Target, the putative HNH nuclease YajD from Lactobacillaceae: MSYHSKHRQQVHECGEPLCHAIVPISERYCAKHQSQHEAEWQAKKDAYHKSKLARAIKAQQAKQYDQTERDPESVAFYHSKQWQAVRDYVYARDLATCQSCGNVVQDRKIIDHIIPRRLCSPQEALDSANLWTLCYRCHYRKTKLEQIISQQPSGDNKLKHLGKKWWTKVLKEKKQ

Starting design, a 69-residue minibinder: QPPSSPSAEEAFDEFRDLALELLELLEELDEDDEDPDGGDPEEQAEQLERLQSAMDEAWAEFERAEASQ

Structure prediction before any mutation:
Amino acid sequence: MSYHSKHRQQVHECGEPLCHAIVPISERYCAKHQSQHEAEWQAKKDAYHKSKLARAIKAQQAKQYDQTERDPESVAFYHSKQWQAVRDYVYARDLATCQSCGNVVQDRKIIDHIIPRRLCSPQEALDSANLWTLCYRCHYRKTKLEQIISQQPSGDNKLKHLGKKWWTKVLKEKKQ
Amino acid sequence: QPPSSPSAEEAFDEFRDLALELLELLEELDEDDEDPDGGDPEEQAEQLERLQSAMDEAWAEFERAEASQ
Repeated sequence: MSYHSKHRQQVHECGEPLCHAIVPISERYCAKHQSQHEAEWQAKKDAYHKSKLARAIKAQQAKQYDQTERDPESVAFYHSKQWQAVRDYVYARDLATCQSCGNVVQDRKIIDHIIPRRLCSPQEALDSANLWTLCYRCHYRKTKLEQIISQQPSGDNKLKHLGKKWWTKVLKEKKQ
Repeated sequence: QPPSSPSAEEAFDEFRDLALELLELLEELDEDDEDPDGGDPEEQAEQLERLQSAMDEAWAEFERAEASQ
């Protein structure tokens, strides 16, 4: 009777410099260095979560999620015919191209406010001059930096001064 | 000899350069789950706080330069 269980395990060296331990390809480190890196990683995560800035960013993200997902005014705005018309206009104006990084992309296409909607009058919220097409990555980066600036003294006033040219320079990926 | 005070344009450009540096650091911290060999978290947290303060100072210089026109 023969066993049908036959495992060919690919291996490589431990990822720690000067370590020559052999481990399965699914593992980055040997058991010793895996334990060390897990402890260091946990320490890094603990320090980050304790920082005053990281706690403020986390609290802002939680508040922003609740406001966006639960705010009836925001739901009504994004379902309005007026928004959908200007969104479709801006998407066509921008030629399905991220206005920040220049990629012609297949990812989710987002029409975003240059000056955040929460800081806009109803007229400004629908002004195509305050709208542009962003890819998911550039939109995510813009959202993160908006949160940071909003926490600074007079942060919302700073955000009202930051136009398309400024955002384009900041959000553009660093060249290789 | 040129003036030692930054112009409004120079202060505004400094604010942008600091914002980019801060955004790059935030992306490093978000990617730490994928690269546990990343930098020292306590030093990174201190750097985040320094960049935040420097951005506010650059903005204050921008406002000062504009007010003196």

The site is mostly helical, mixing greasy side chains (Y48, L53, L145, I148, W166) with basic ones (R141, K144, K158). The binder meets it with two helices and their connecting loop. Every structure and outcome here is a computed prediction, not a laboratory measurement.

Each step alters the template, the best design so far. Position numbers refer to the binder, while residues written like R141 are the target's unless stated otherwise.

Problem 1. Does the variant with L to E at position 23, E to N at 42 and M to F at 55 outperform the template?

Solution. No, it is predicted to bind far worse, and no reliable pose emerges. Leucine 23 lay against R141 and methionine 55 against I149. Charge or bulk may disrupt that packing, but the cause cannot be isolated.

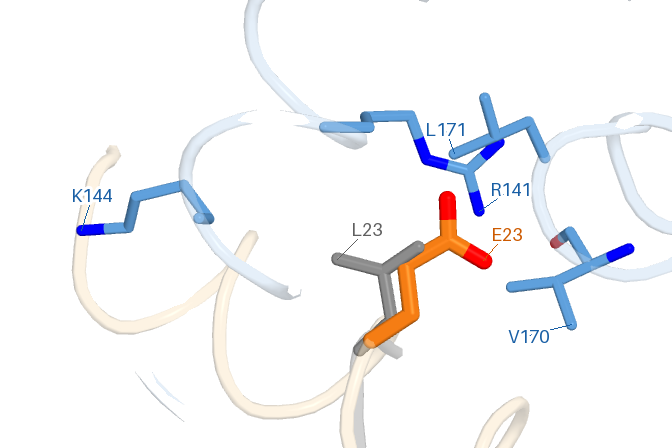
L to E at position 23, overlaid on the template's pose near R141 and K144, with the old side chain gray, the new orange and target residues blue. Each close-up shows one of several predicted models, with close polar atoms joined by dashes; the text counts only contacts that most of the models share.

Problem 2. Should we expect P to V at position 41 and Q to N at 52 to boost binding?

Solution. Yes, a boost is predicted. In the second helix, proline touched K44, whereas valine also reaches W41 and Y48. The shorter asparagine trades a hydrogen bond to the I148 backbone for one to Q152 and rests on L53. These gains apparently outweigh a lost salt bridge between position 30 and K144. Both replacements enter the template.

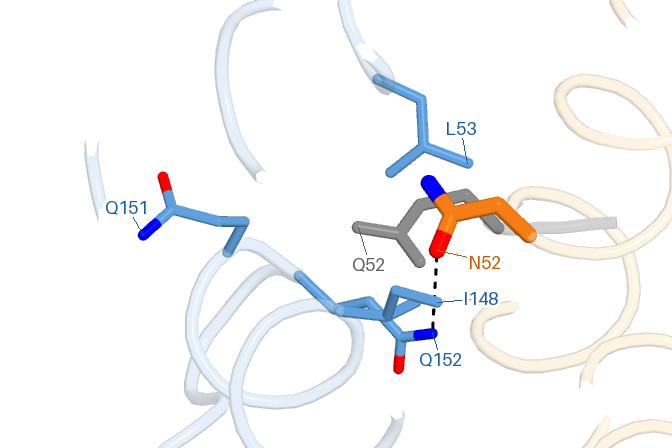
Q to N at position 52, with L53, I148, Q151 and Q152.

Problem 3. How do L to F at position 20 and E to H at 49 change affinity?

Solution. Predicted affinity stays about level, so the template stands. Phenylalanine keeps leucine's contact with E173 and adds V170, while histidine loses glutamate's hydrogen bonds to the K52 and L53 backbone. Gain and loss may cancel.

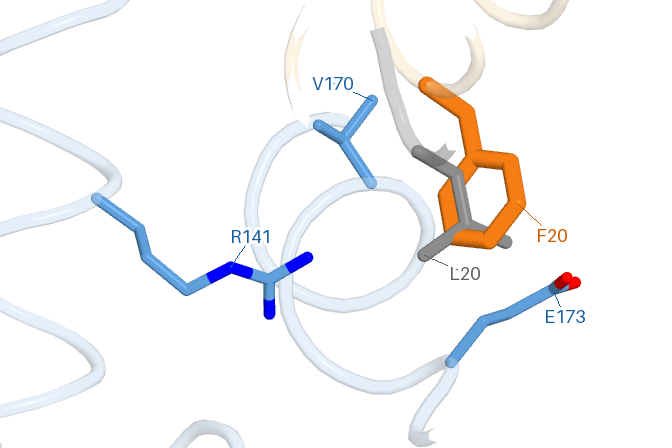
L to F at position 20, with R141, V170 and E173.

Problem 4. Are L to Y at position 23 and D to M at 40 together enhancing, neutral or detrimental?

Solution. Detrimental, by prediction. Tyrosine reaches beyond R141 to K144 and L145, and methionine in the loop finds K50. However, the binder shifts, and its E27 loses salt bridges to R137 and R141 while gaining one to K144. The ring may be too bulky here.

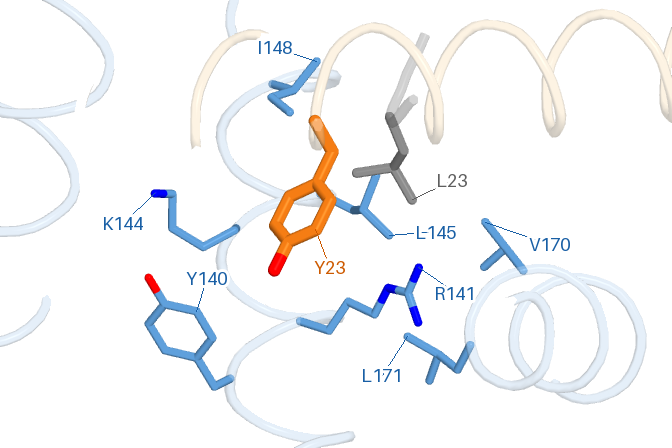
L to Y at position 23, with R141, K144 and L145.

Problem 5. Does the variant with L to Q at position 23, L to M at 26 and D to W at 40 beat the template?

Solution. No, it underperforms in the model. Glutamine adds hydrogen bonds to R141, methionine touches I57 as well as I148, and tryptophan finds no lasting partner. The contacts hardly explain the decline, though burying a polar amide where leucine sat could be costly.

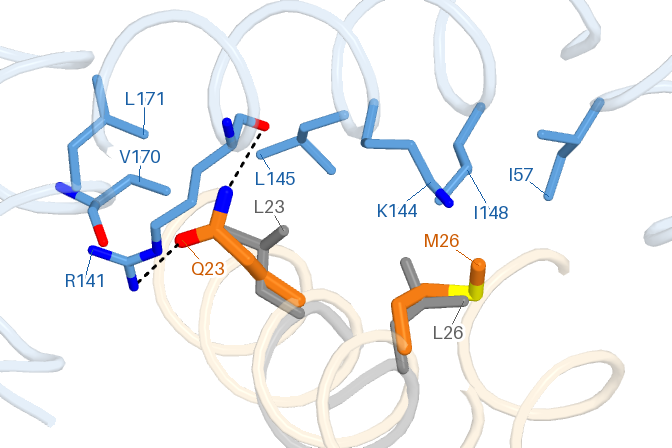
L to Q at position 23 and L to M at 26, with I57, R141 and I148.

Problem 6. Should we expect a boost from D to P at position 33, D to S at 37 and G to M at 38?

Solution. No, expect about the same binding. Proline settles on W41, serine gives up aspartate's salt bridge to R28, and methionine holds nothing steadily. This part of the binder's loop seems to matter little.

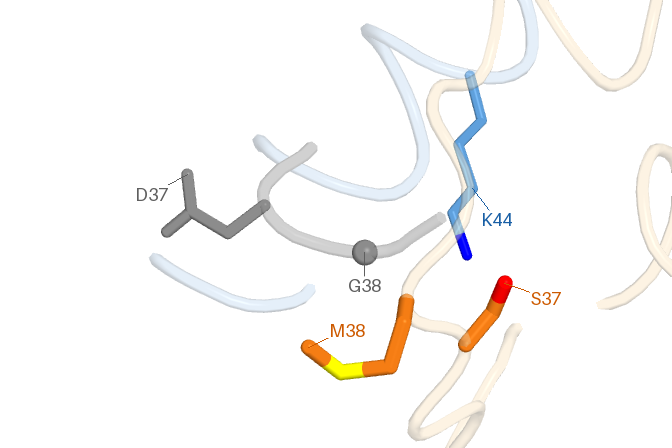
D to S at position 37 and G to M at 38 near K44, with the template overlaid on the new pose.

Problem 7. How do D to H at position 30, D to L at 37 and E to K at 49 change affinity?

Solution. They are predicted to lower it. Histidine only grazes K58, leucine loses the R28 bridge, lysine loses the backbone bonds at K52 and L53, and the pose moves. Shedding three acids may suit this basic surface poorly.

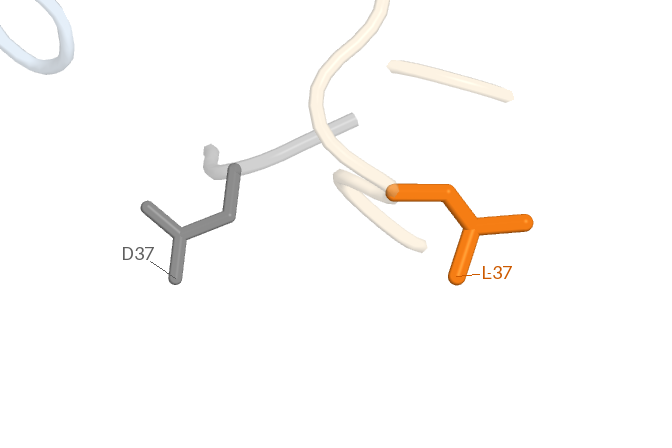
D to L at position 37, with the template overlaid on the new pose and no target residue near enough to draw.

Problem 8. How would you classify E to Q at position 24 with D to S at 37?

Solution. Neutral, as modelled. Glutamine drops glutamate's hydrogen bond to the K175 backbone, and serine again forfeits the R28 bridge. Both contacts look dispensable.

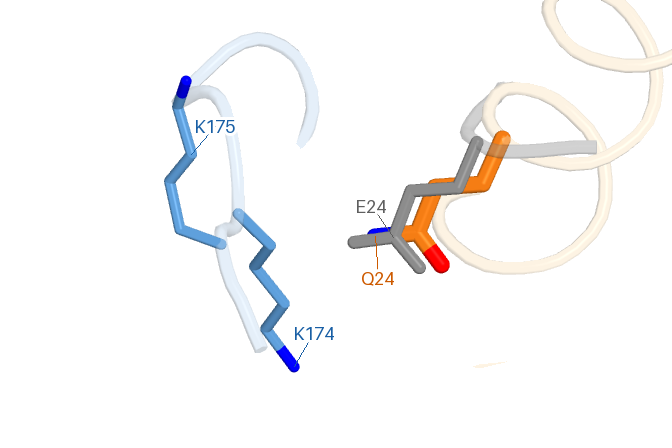
E to Q at position 24, with K174 and K175.

Problem 9. Does the variant with L to F at position 23, G to A at 38 and D to E at 40 outperform the template?

Solution. No, its predicted binding is far weaker. Neither loop replacement makes a stable contact. Like tyrosine, phenylalanine spreads from R141 onto K144 and L145, and the pose shifts. The binder's A19 leaves L145 and W166, suggesting that the ring pries the first helix away.

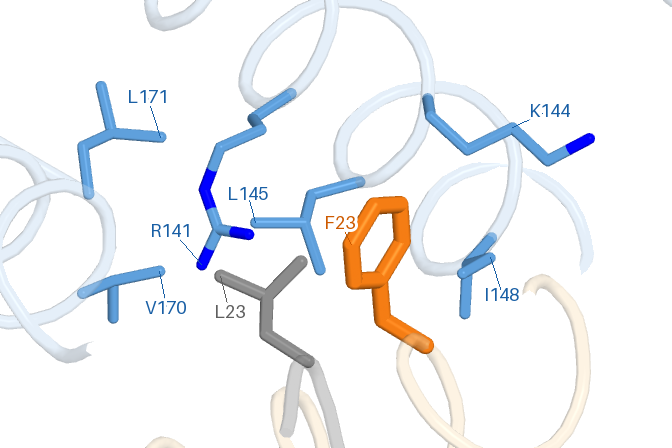
L to F at position 23, with R141, K144 and L145.

Problem 10. Should we expect D to S at position 33 and W to Y at 59 to boost binding?

Solution. No, little change is predicted. Position 33 remains peripheral. Tyrosine keeps tryptophan's packing on K158 but not H161, so a smaller aromatic appears adequate.

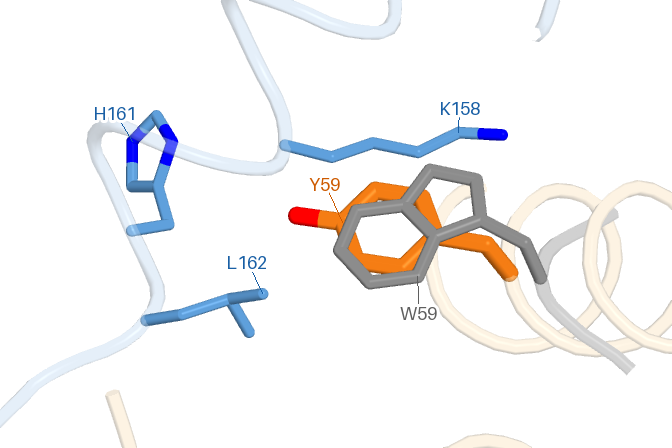
W to Y at position 59, with K158, H161 and L162.

Problem 11. How do L to V at position 26, D to E at 30 and L to M at 48 change affinity?

Solution. They raise predicted affinity. Valine keeps I148 and adds I57 and K144. Aspartate only brushed Y140, but the longer glutamate hydrogen-bonds to Y48 and forms a salt bridge with K144. Flexible methionine adds Y48 to leucine's L53 contact. The credit cannot be divided, and all three join the template.

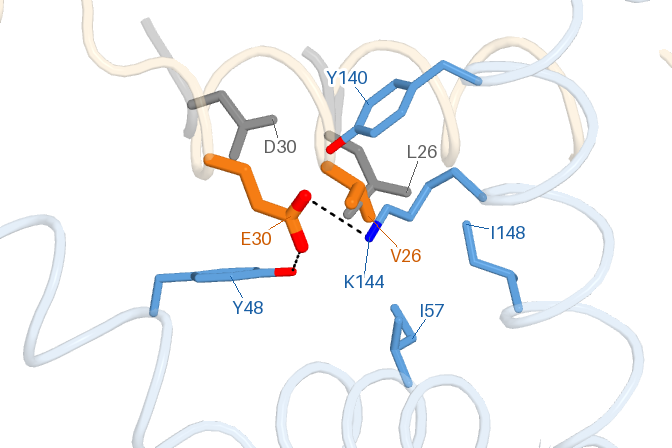
L to V at position 26 and D to E at 30, with Y48, I57, K144 and I148, the old template overlaid on the new pose.

Problem 12. How would you classify F to W at position 15 with E to S at 30?

Solution. Strongly detrimental in the prediction. Tryptophan touches the same residues as phenylalanine (I149, K158, L162, W166), but the binder moves. Serine hydrogen-bonds to K144, losing the salt bridge and Y48. Crowding, lost reach or both could be responsible.

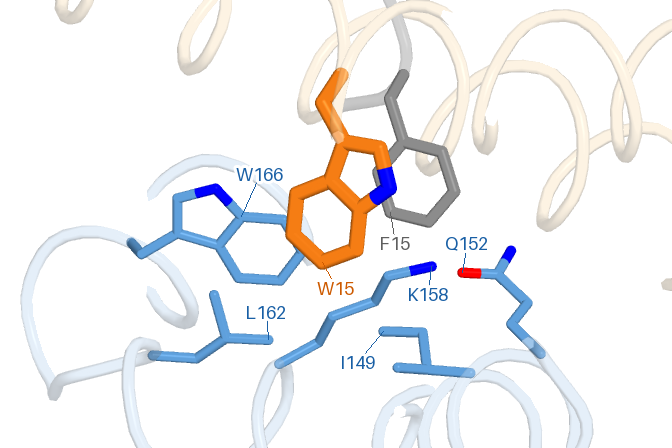
F to W at position 15, with I149, K158, L162 and W166.

Problem 13. Does the variant with L to W at position 23, Q to W at 44 and D to W at 56 beat the template?

Solution. No, it is predicted to fall far short, with no dependable placement. Leucine 23 fitted against R141, K144 and L145, glutamine 44 skimmed K44, and aspartate 56 paired with K158. Three large rings plausibly overfill the interface, besides removing that charge pair.

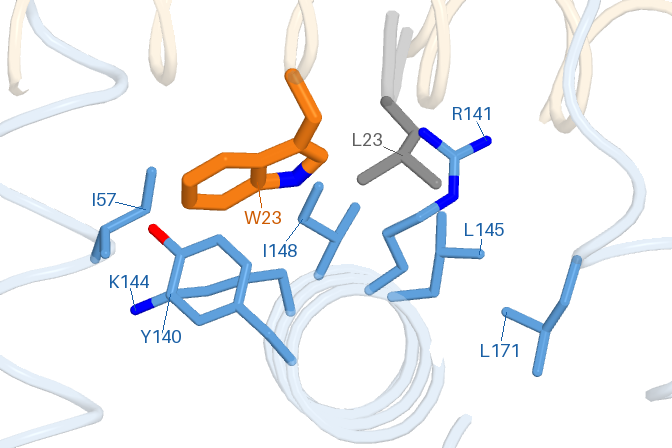
L to W at position 23, with R141, K144, L145 and I148.

Problem 14. Should we expect a boost from R to L at position 16, E to K at 27 and W to Q at 59?

Solution. No, expect a steep decline, with the pose left uncertain. Arginine lay on W166, K169 and V170, glutamate paired with R141, and tryptophan covered K158, H161 and L162. Charge repulsion from R141 and the lost aromatic surface are both plausible causes.

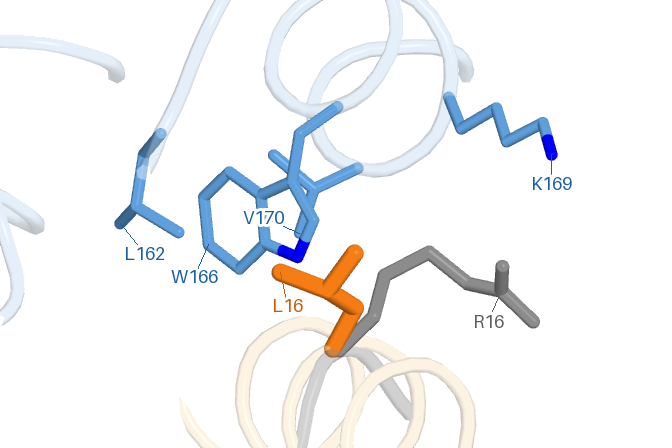
R to L at position 16, overlaid on the template's pose near W166, K169 and V170.

Problem 15. How do R to G at position 16, P to F at 36 and E to D at 49 change affinity?

Solution. They probably leave it about unchanged. Glycine surrenders arginine's packing but removes a positive charge beside K169. Phenylalanine meets K44, and aspartate keeps the bond to the L53 backbone. Arginine 16 thus seems inessential, which points to the other replacements in step 14.

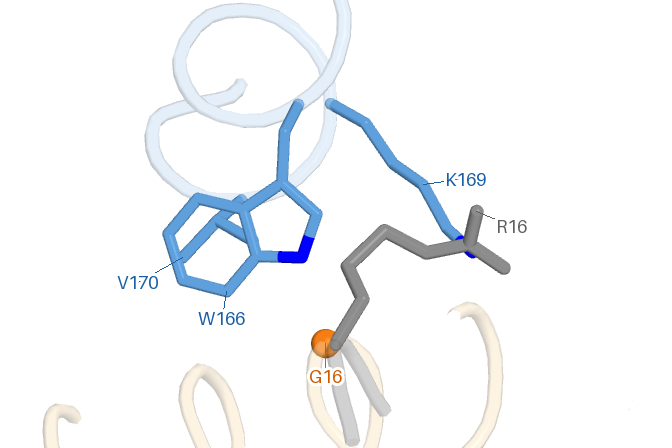
R to G at position 16, with W166, K169 and V170.

The best design comes from step 11 and is predicted to bind better than the start. It carries V26, E30, V41, M48 and N52 in the binder.

Final design: QPPSSPSAEEAFDEFRDLALELLELVEELEEDDEDPDGGDVEEQAEQMERLNSAMDEAWAEFERAEASQ

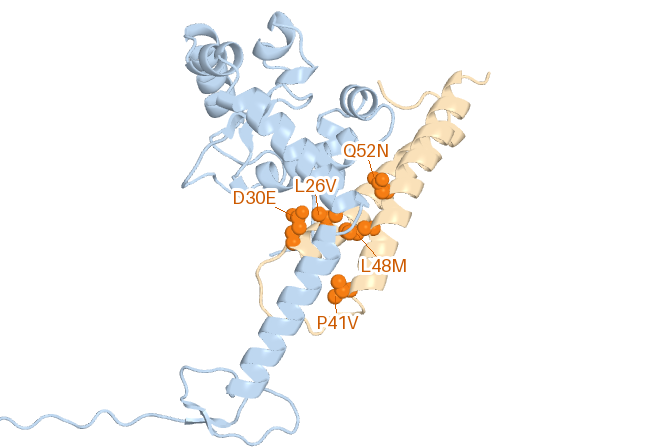
The final complex, target pale blue and binder pale orange, with side chains changed from the start as orange spheres.

The predictions favor a closely fitting hydrophobic face on the binder's first helix: phenylalanines at 12 and 15 against L162 and W166, alanine at 19, leucine at 23 and valine at 26. Every variant replacing leucine 23 fares worse, whether aromatic, polar or charged, although none changes it alone.

Acids at 27, 30 and 56 complement R141, K144 and K158, with glutamate at 30 long enough to reach Y48 too. On the second helix, the favored set is valine at 41, methionine at 48 and 55, asparagine at 52 and an aromatic at 59. Positions 16, 24, 33 and 37 look more forgiving. The predictions argue against extra bulk at 15 or 23, and against losing the acids at 27, 30 and 56.